DUF2344 domain-containing protein, from unclassified Candidatus Omnitrophota

Target sequence: MNDIKFPLKVRFYKGNDMRYFSALDLVRVFERALRRTSLPLYFTKGFSPRVKMSFSRALKLGVEGEIEVTFYFTREISADELKGKLSSQLPDGLIMAD

Starting binder, a 93-residue minibinder and the first parent sequence: SDEDLFINILSDIVDVGADFLGVPTDMYDGSNFEDQYELLQIIKKSKIAIKLMIEYAKKEYGKELKKLGIDVDEKDPEKMFKQIEKKVKKMMQ

Folding the sequences together gives this model.
């Protein structure tokens, strides 16, 4: 395992309540939710650090229903730990699969 | 693996260049060499972005990049950028 950052790729179902959210809206929702957890977040490098996350779908975003996102941490985080800490911080229309 | 190490370093150093240019990277997959290559094509259009990316790369990941076969003693940032770009292109095919 590399020592730089620990990716965790997860899928969410984006329900009807979230159908009008843009890709940038989703980034803000996830960032705010993650910052409310005690999880050891990895930040982008540069002069304006942001919580690092990546959407891995071929069309980036805009596919309704399911989204796939990679979160990055300073230590390894299981999907179960992420679900336990993040789910209560998300709006009802975003439900973690897996 | 050396491939896993390289993509992790790459996404970090690319983030530096993209940050300078004001290009959000959340829509690019940090574990995908093709997406990172696309960002490299954007960065290569700015000598300052190249320089900032390469300076960060040498400072933070010089040992690892040397292990991966990159000439970290190269003094021309554009030449070192080309070595990285070439290695990424190989990983895509």
């Amino acid at each position: 395992m590399n020592d730089i950052k620990f990716p965790l790729k997860v899928r969410f179902y984006k329900g009807n309540d979230m159908r009008y959210f843009s890709a940038l809206d989703l980034v803000r929702v996830f960032e705010r939710a993650l910052r409310r957890t005690s999880l050891p977040l990895y930040f982008t490098k540069g002069f304006s650090p942001r919580v690092k996350m990546s959407f891995s779908r071929a069309l980036k975003l805009g596919v309704e229903g399911e989204i796939e996102v990679t979160f990055y941490f300073t230590r390894e985080i299981s999907a179960d730990e992420l679900k336990g800490k993040l789910s209560s911080q998300l709006p009802d229309g975003l439900i973690m699969a897996d | 693996s050396d491939e896993d190490l390289f993509i992790n370093i790459l996404s970090d150093i690319v983030d530096v260049g993209a940050d300078f240019l004001g290009v959000p990277t959340d829509m690019y997959d940090g574990s995908n060499f093709e997406d990172q290559y696309e960002l490299l094509q954007i960065i290569k259009k700015s000598k300052i972005a190249i320089k900032l990316m390469i300076e960060y790369a040498k400072k933070e990941y010089g040992k690892e990049l040397k292990k991966l076969g990159i000439d970290v003693d190269e003094k021309d940032p554009e030449k070192m950028f080309k070595q990285i770009e070439k290695k990424v292109k190989k990983m895509m095919q």

Both the structures and the binding outcomes below are computed from models; nothing here has been tested in the laboratory.

## Isoleucine in place of Asp19

Annotation for the binder: isoleucine in place of Asp19 is predicted to make it bind the target much worse, so the parent sequence stays as it is. Asp19 is on helix 1, where it lies against the target's Gly46 and Phe47 and its side chain hydrogen-bonds to the backbone of the target's Phe47 and Ser48. The model gives no dependable placement for the isoleucine, so its own contacts can't be read. A likely reason for the drop is that a purely hydrocarbon side chain cannot make those hydrogen bonds.

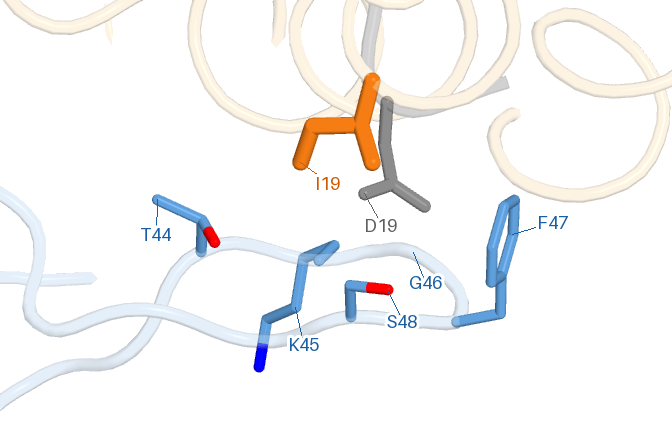
Isoleucine (orange) in place of Asp19 (gray), laid onto the earlier design's pose, with the target's Thr44, Lys45, Gly46, Phe47 and Ser48 in blue. These views use one predicted model apiece and draw its polar contacts as dashes; only those that persist from model to model count as bonds in the text.

## Glutamate in place of Asp15

The variant with glutamate in place of Asp15 looks like a worse binder than the parent sequence, by the model's estimate, and is not carried forward. Asp15, also on helix 1, rests on the target's Thr44 and forms a salt bridge with the target's Lys52. Glutamate keeps both contacts, and adds contact with the target's Lys45 and a side-chain hydrogen bond to that residue's backbone. Meanwhile the binder's Asp19 loses its contact with the target's Phe47. Charge is conserved, so the extra length of glutamate may be what fits less well here. A longer list of contacts does not guarantee a better prediction.

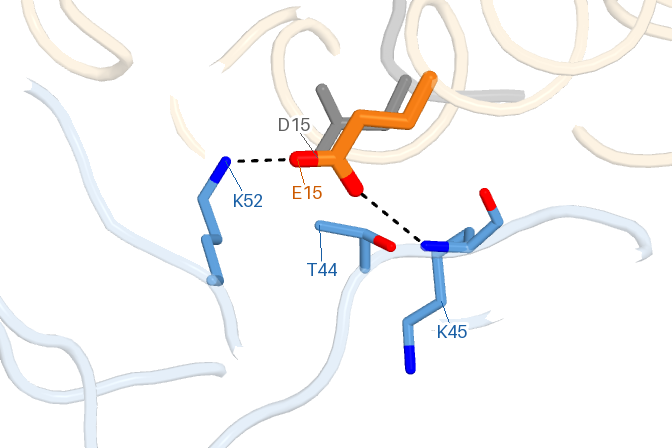
Glutamate in place of Asp15, with the target's Thr44, Lys45 and Lys52.

## Lysine in place of Asp26

Grafting lysine in place of Asp26 onto the parent sequence is predicted to loosen its grip on the target, and the parent is kept. Asp26 sits in the loop after helix 1, against the target's Val27, and pairs backbone to backbone with the target's Phe55. Lysine retains both contacts. Nearby, the backbone hydrogen bonds from the binder's Tyr28 and Gly30 to the target's Ser54 disappear, while the binder's Leu52 gains contact with the target's Phe47. One plausible reason is that a charged, flexible side chain gains little from a nonpolar neighbor such as valine.

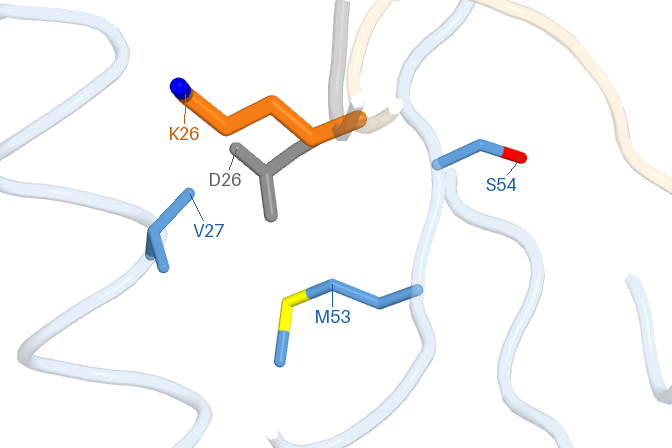
Lysine in place of Asp26, with the target's Val27, Met53 and Ser54.

## Isoleucine in place of Tyr61

Relative to the parent sequence, isoleucine in place of Tyr61 seems to strongly disfavor complex formation with the target, according to the model. The parent is retained. Tyr61 is on helix 3 and lies against the target's Ile4. The isoleucine has no reliable modeled position, so there are no new contacts to compare. Both residues can make nonpolar contact, which suggests that greasiness alone is not enough and that the larger, aromatic tyrosine matters here.

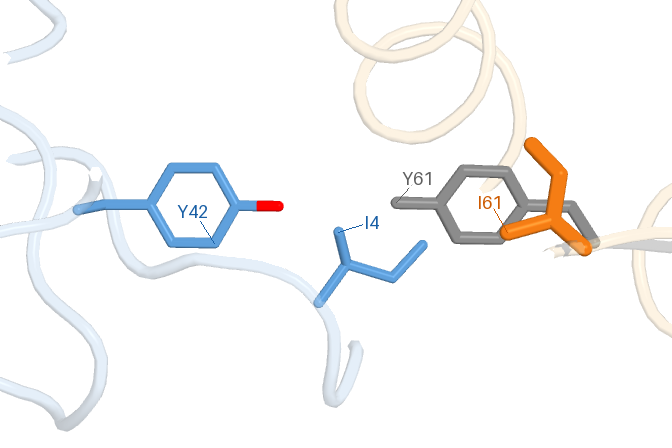
Isoleucine in place of Tyr61, laid onto the earlier design's pose, with the target's Ile4 and Tyr42.

## Lysine in place of Ile9

For lysine in place of Ile9, the model expects binding to fall, and the edit is dropped. Ile9, on helix 1, makes nonpolar contact with the target's Ile4. Lysine gives that up for a side-chain hydrogen bond to the backbone of the target's Asp3, and the binder's Tyr61 also loses its contact with Ile4. The likely cost is the exchange of a greasy contact for a charged group beside a greasy residue; the new hydrogen bond does not appear to make up for it.

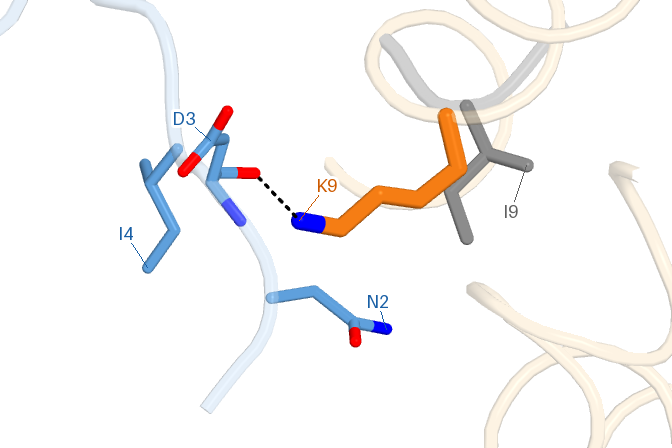
Lysine in place of Ile9, with the target's Asn2, Asp3 and Ile4.

## Asparagine in place of Ser11

Annotation for the binder: asparagine in place of Ser11 is predicted to make it bind the target no differently. With no gain, the parent sequence remains in use. Ser11 is on helix 1 and hydrogen-bonds to the target's Lys5, and asparagine does the same. The one recorded loss is the contact between the binder's Asp12 and the target's Lys45. Both side chains are small, polar and uncharged, which fits the even result.

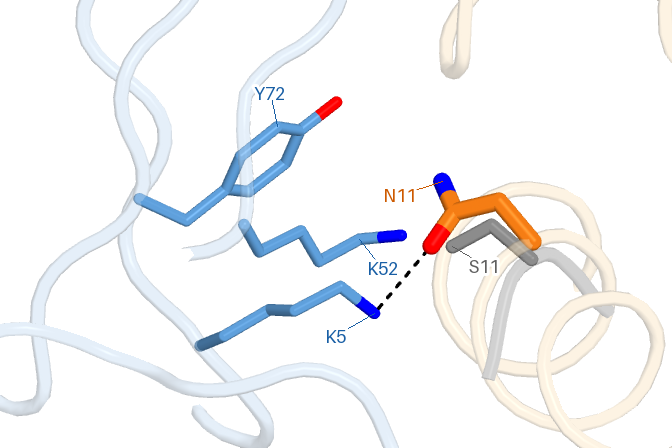
Asparagine in place of Ser11, with the target's Lys5, Lys52 and Tyr72.

## Tryptophan in place of Asp15

The variant with tryptophan in place of Asp15 looks like a far worse binder than the parent sequence in the predictions, and goes no further. In the parent, Asp15 touches the target's Thr44 and pairs with the positive charge of the target's Lys52. The model does not settle on a position for the tryptophan. Whatever it touches, it is uncharged and cannot form a salt bridge with Lys52, and its bulk may also be hard to fit.

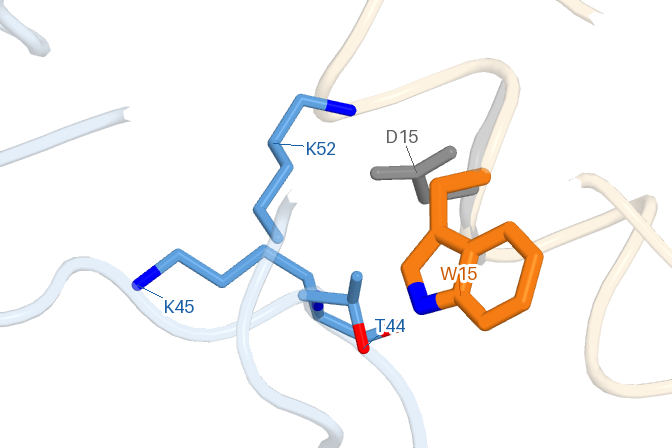
Tryptophan in place of Asp15, laid onto the earlier design's pose, with the target's Thr44, Lys45 and Lys52.

## Lysine in place of Leu5

Grafting lysine in place of Leu5 onto the parent sequence is predicted to loosen its grip on the target, so the parent stands. Leu5, near the start of helix 1, has only marginal contact with the target's Asn2 and Ile4. The lysine holds no lasting contact with the target at all. Around it, the binder's Tyr61 shifts its contact from Ile4 to Asn2, and Asp12 no longer touches the target's Lys45. The probable reason is the loss of nonpolar character close to Ile4, even at the edge of the interface.

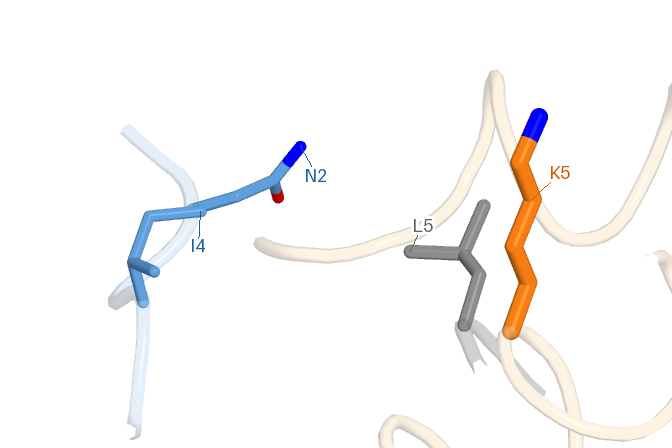
Lysine in place of Leu5, with the target's Asn2 and Ile4.

## Phenylalanine in place of Asp19

Relative to the parent sequence, phenylalanine in place of Asp19 seems to strongly disfavor complex formation with the target, as modeled, and the parent is unchanged. Asp19 is the helix 1 residue whose side chain hydrogen-bonds to the backbone of the target's Phe47 and Ser48. The phenylalanine can't be placed with confidence. Like isoleucine at this position, it has no polar group with which to replace those bonds, a shared shortcoming that may explain both results.

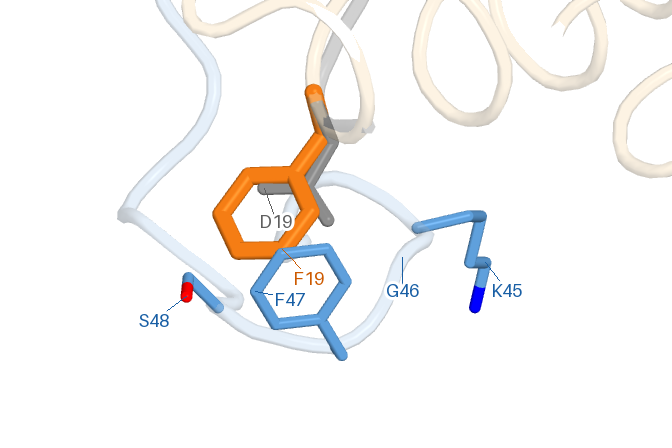
Phenylalanine in place of Asp19, laid onto the earlier design's pose, with the target's Lys45, Gly46, Phe47 and Ser48.

## Tyrosine in place of Met27

For tyrosine in place of Met27, the model expects binding to hold, and the parent sequence is kept. Met27 is in the loop after helix 1, in contact with the target's Ala23, Phe55 and Lys60. Tyrosine still covers Ala23 and Phe55 but no longer touches Lys60. Both side chains are large and can make nonpolar contact, which probably accounts for the similar estimates.

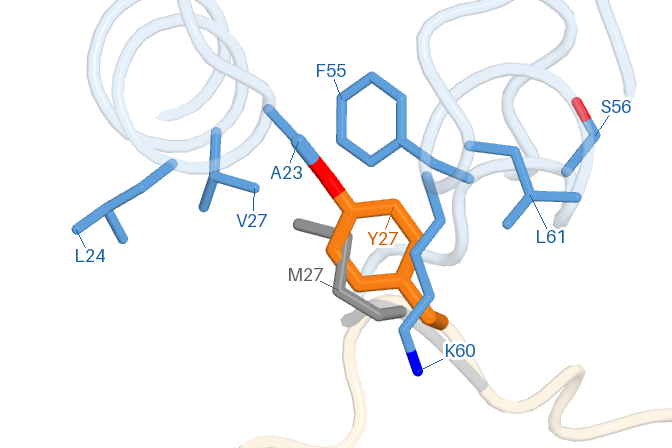
Tyrosine in place of Met27, with the target's Ala23, Leu24, Val27, Phe55, Ser56, Lys60 and Leu61.

## Alanine in place of Val16

Annotation for the binder: alanine in place of Val16 is predicted to make it bind the target much worse, and the edit is not adopted. Val16 is on helix 1 and lies against the target's Lys45. Alanine, with a shorter side chain, leaves only a trace of that contact. The loss of size is the simplest explanation, although the predicted drop is large for a change this small.

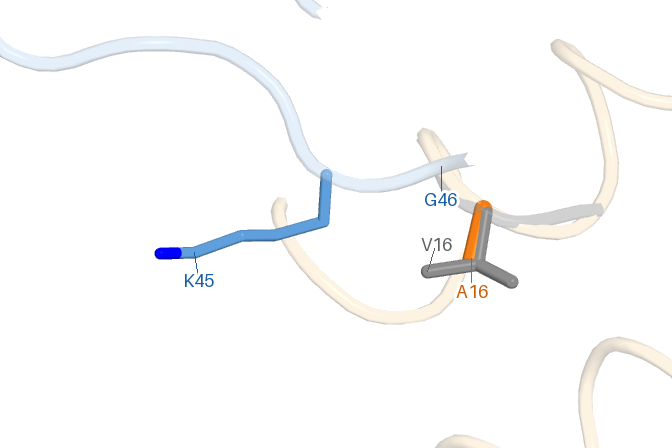
Alanine in place of Val16, with the target's Lys45 and Gly46.

## Glycine in place of Asp15

The variant with glycine in place of Asp15 looks like a far worse binder than the parent sequence, again by prediction, so the parent carries on. Glycine has no side chain to meet the target's Thr44 or to pair with the target's Lys52, and the model offers no trustworthy pose for it. The missing negative charge is a likely cause, as it may be for tryptophan. Glycine also tends to loosen helices, which could add to the penalty.

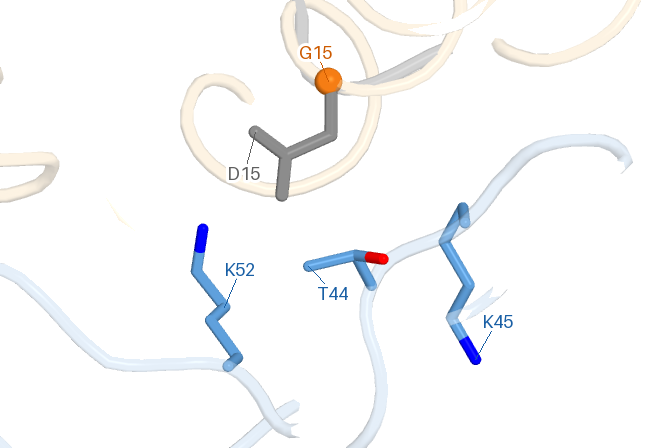
Glycine in place of Asp15, laid onto the earlier design's pose, with the target's Thr44, Lys45 and Lys52.

## Methionine in place of Tyr28

Grafting methionine in place of Tyr28 onto the parent sequence is predicted to loosen its grip on the target, and the edit is set aside. Tyr28 is a loop residue whose backbone hydrogen-bonds to the target's Ser54. Methionine keeps that bond, as an edit to the side chain can. No other contact is recorded as changing, so the contacts do not explain the drop.

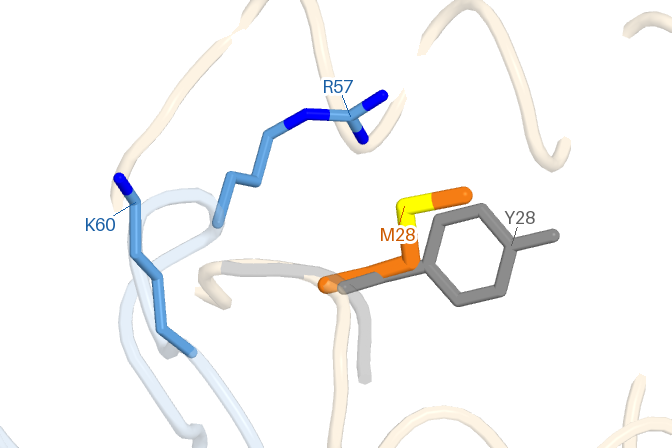
Methionine in place of Tyr28, with the target's Arg57 and Lys60.

## Tryptophan in place of Gly30

Relative to the parent sequence, tryptophan in place of Gly30 seems to strongly disfavor complex formation with the target, in the model's view. The parent is kept. Gly30 lies in the same loop, and its backbone hydrogen-bonds to the target's Ser54. No firm position emerges for the tryptophan. Replacing the smallest residue with the largest, at a point where the backbone itself meets the target, probably leaves too little room.

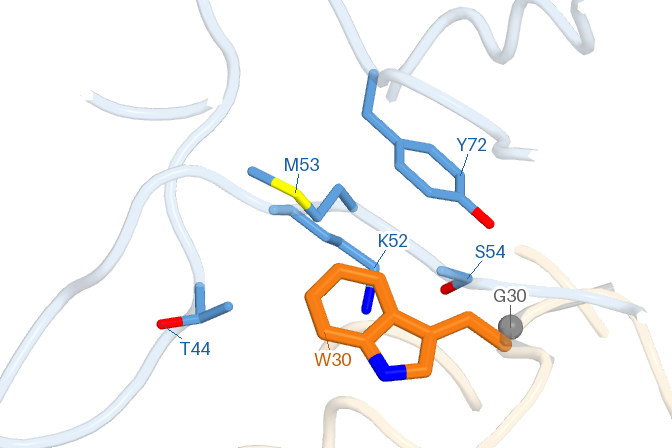
Tryptophan in place of Gly30, laid onto the earlier design's pose, with the target's Thr44, Lys52, Met53, Ser54 and Tyr72.

## Aspartate in place of Met27

For aspartate in place of Met27, the model expects binding to fall, and the parent sequence remains. Aspartate gains a salt bridge with the target's Lys60 and a hydrogen bond from its own backbone to the target's Arg57. It gives up methionine's contacts with the target's Ala23 and Phe55, which tyrosine preserves. The backbone bonds from the binder's Tyr28 and Gly30 to the target's Ser54 are lost too. The nonpolar contact seems to be worth more here than the new charge pair.

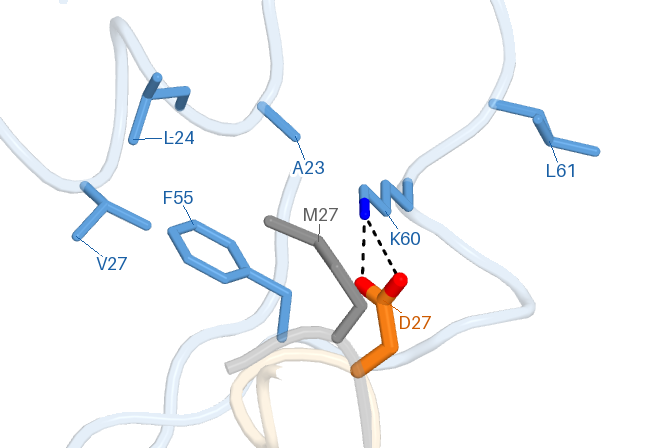
Aspartate in place of Met27, with the target's Ala23, Leu24, Val27, Phe55, Lys60 and Leu61.

## Leucine in place of Asp19

Annotation for the binder: leucine in place of Asp19 is predicted to make it bind the target much worse, leaving the parent sequence in place. The contacts at stake are again those of Asp19 with the target's Gly46 and Phe47, and its side-chain hydrogen bonds to the backbone of Phe47 and Ser48. The leucine's position is not resolved with any certainty. It shares its lack of polar groups with isoleucine and phenylalanine, so the same inference covers all three.

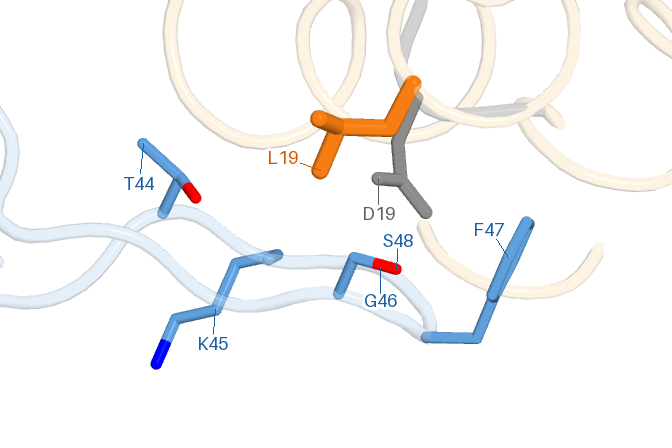
Leucine in place of Asp19, laid onto the earlier design's pose, with the target's Thr44, Lys45, Gly46, Phe47 and Ser48.

## Threonine in place of Ser31

The variant with threonine in place of Ser31 looks like a better binder than the parent sequence, according to the predictions, and becomes the new parent. Ser31 is a loop residue that only grazes the target's Tyr72. Threonine lies against the target's Pro7 and Tyr72 and hydrogen-bonds to the target's Lys9. It keeps serine's hydroxyl and adds a methyl group, which may help it meet both polar and nonpolar neighbors. The binder's Leu52 also gains contact with the target's Phe47. The backbone bonds from Tyr28 and Gly30 to Ser54 vanish here as well, so their loss alone does not mark a poorer design.

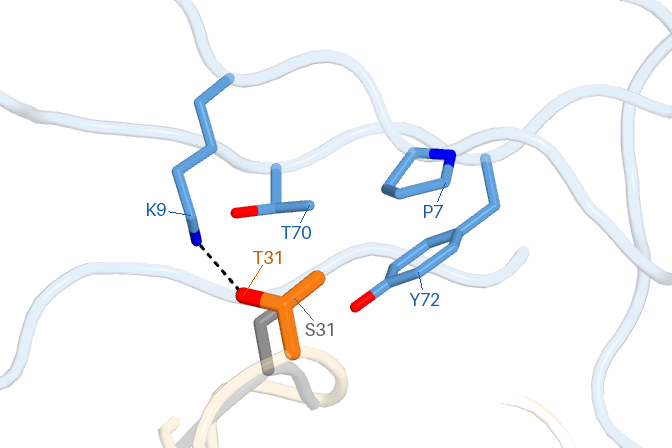
Threonine in place of Ser31, with the target's Pro7, Lys9, Thr70 and Tyr72.

## Arginine in place of Ser11

Grafting arginine in place of Ser11 onto the parent sequence, which now carries Thr31, is predicted to loosen its grip on the target severely. The edit is rejected. Ser11 hydrogen-bonds to the target's Lys5, and asparagine preserves that bond without changing the estimate. Arginine has no well-defined modeled pose. It is long and positively charged, so repulsion from Lys5 is a reasonable suspicion, with crowding as another.

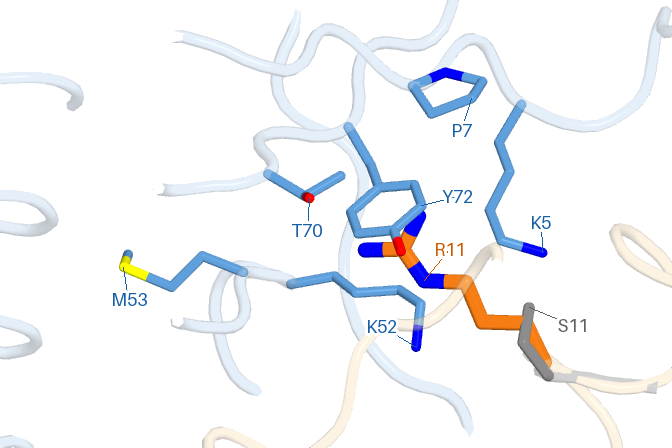
Arginine in place of Ser11, laid onto the earlier design's pose, with the target's Lys5, Pro7, Lys52, Met53, Thr70 and Tyr72.

## Tyrosine in place of Asp26

Relative to the parent sequence, tyrosine in place of Asp26 seems to favor complex formation with the target, on the model's estimate, and the edit is carried forward alongside Thr31. Asp26 touches only the target's Val27, besides its backbone pairing with the target's Phe55. Tyrosine keeps that pairing and spreads over the target's Ala23, Leu24, Val27 and Phe55. Its broad aromatic side chain probably suits this nonpolar patch, where lysine adds no such contact. Elsewhere, the binder's Asp35 gains a salt bridge with the target's Arg57, while Ile9 loses contact with Ile4 and Asp19 with Phe47.

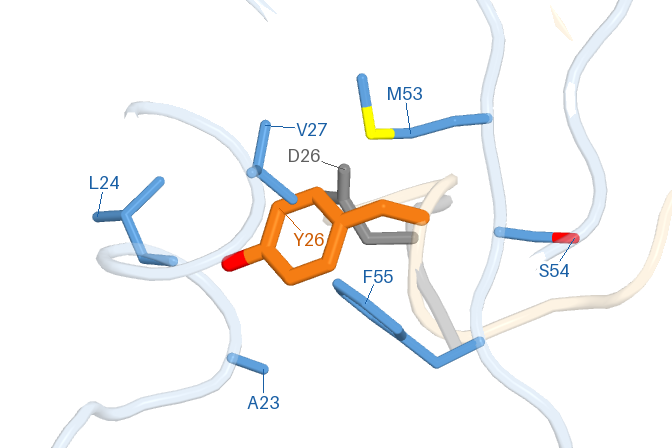
Tyrosine in place of Asp26, with the target's Ala23, Leu24, Val27, Met53, Ser54 and Phe55.

## The best design

The best design overall carries two edits, threonine in place of Ser31 and tyrosine in place of Asp26, and is predicted to bind far better than the starting binder.

Final binder sequence: SDEDLFINILSDIVDVGADFLGVPTYMYDGTNFEDQYELLQIIKKSKIAIKLMIEYAKKEYGKELKKLGIDVDEKDPEKMFKQIEKKVKKMMQ

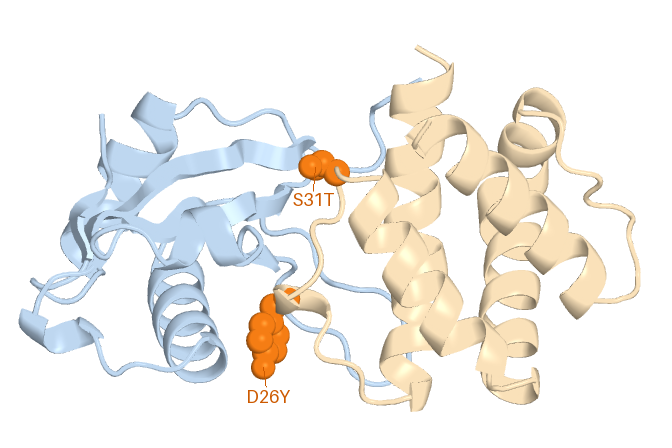
The whole final complex, with the target in pale blue, the binder in pale orange and the side chains that differ from the start as orange spheres.

## What this target wants from a binder

The predictions favor a binder that matches each part of this surface with its own chemistry. Along helix 1, Asp15 and Asp19 look hard to replace. Position 15 calls for a short, negatively charged side chain facing the target's Lys52: glutamate costs something, and tryptophan or glycine much more. Position 19 calls for a side chain that can hydrogen-bond to the backbone of the target's Phe47 and Ser48, and all three nonpolar replacements do badly. Position 11, near the target's Lys5, accepts a small, neutral, polar residue but not arginine. Position 16 needs more bulk than alanine provides.

Around the target's Ile4, the model prefers nonpolar residues at positions 5 and 9, where lysine is unfavorable, and tyrosine rather than isoleucine at position 61.

In the loop, positions 26 and 27 face a largely nonpolar patch that includes the target's Ala23 and Phe55. Tyrosine is favored at 26, and either methionine or tyrosine serves at 27, while aspartate at 27 is worse despite its new salt bridge. Threonine suits position 31, beside the target's Pro7, Lys9 and Tyr72. Gly30 is best left small, and Tyr28 is best left alone, though the contacts do not show why.

Things to avoid, then, are added positive charge near the target's lysines, greasy residues where a hydrogen bond or salt bridge is needed, and charge placed on a nonpolar patch. Most of these lessons rest on one to three substitutions per position, and all of them rest on predictions.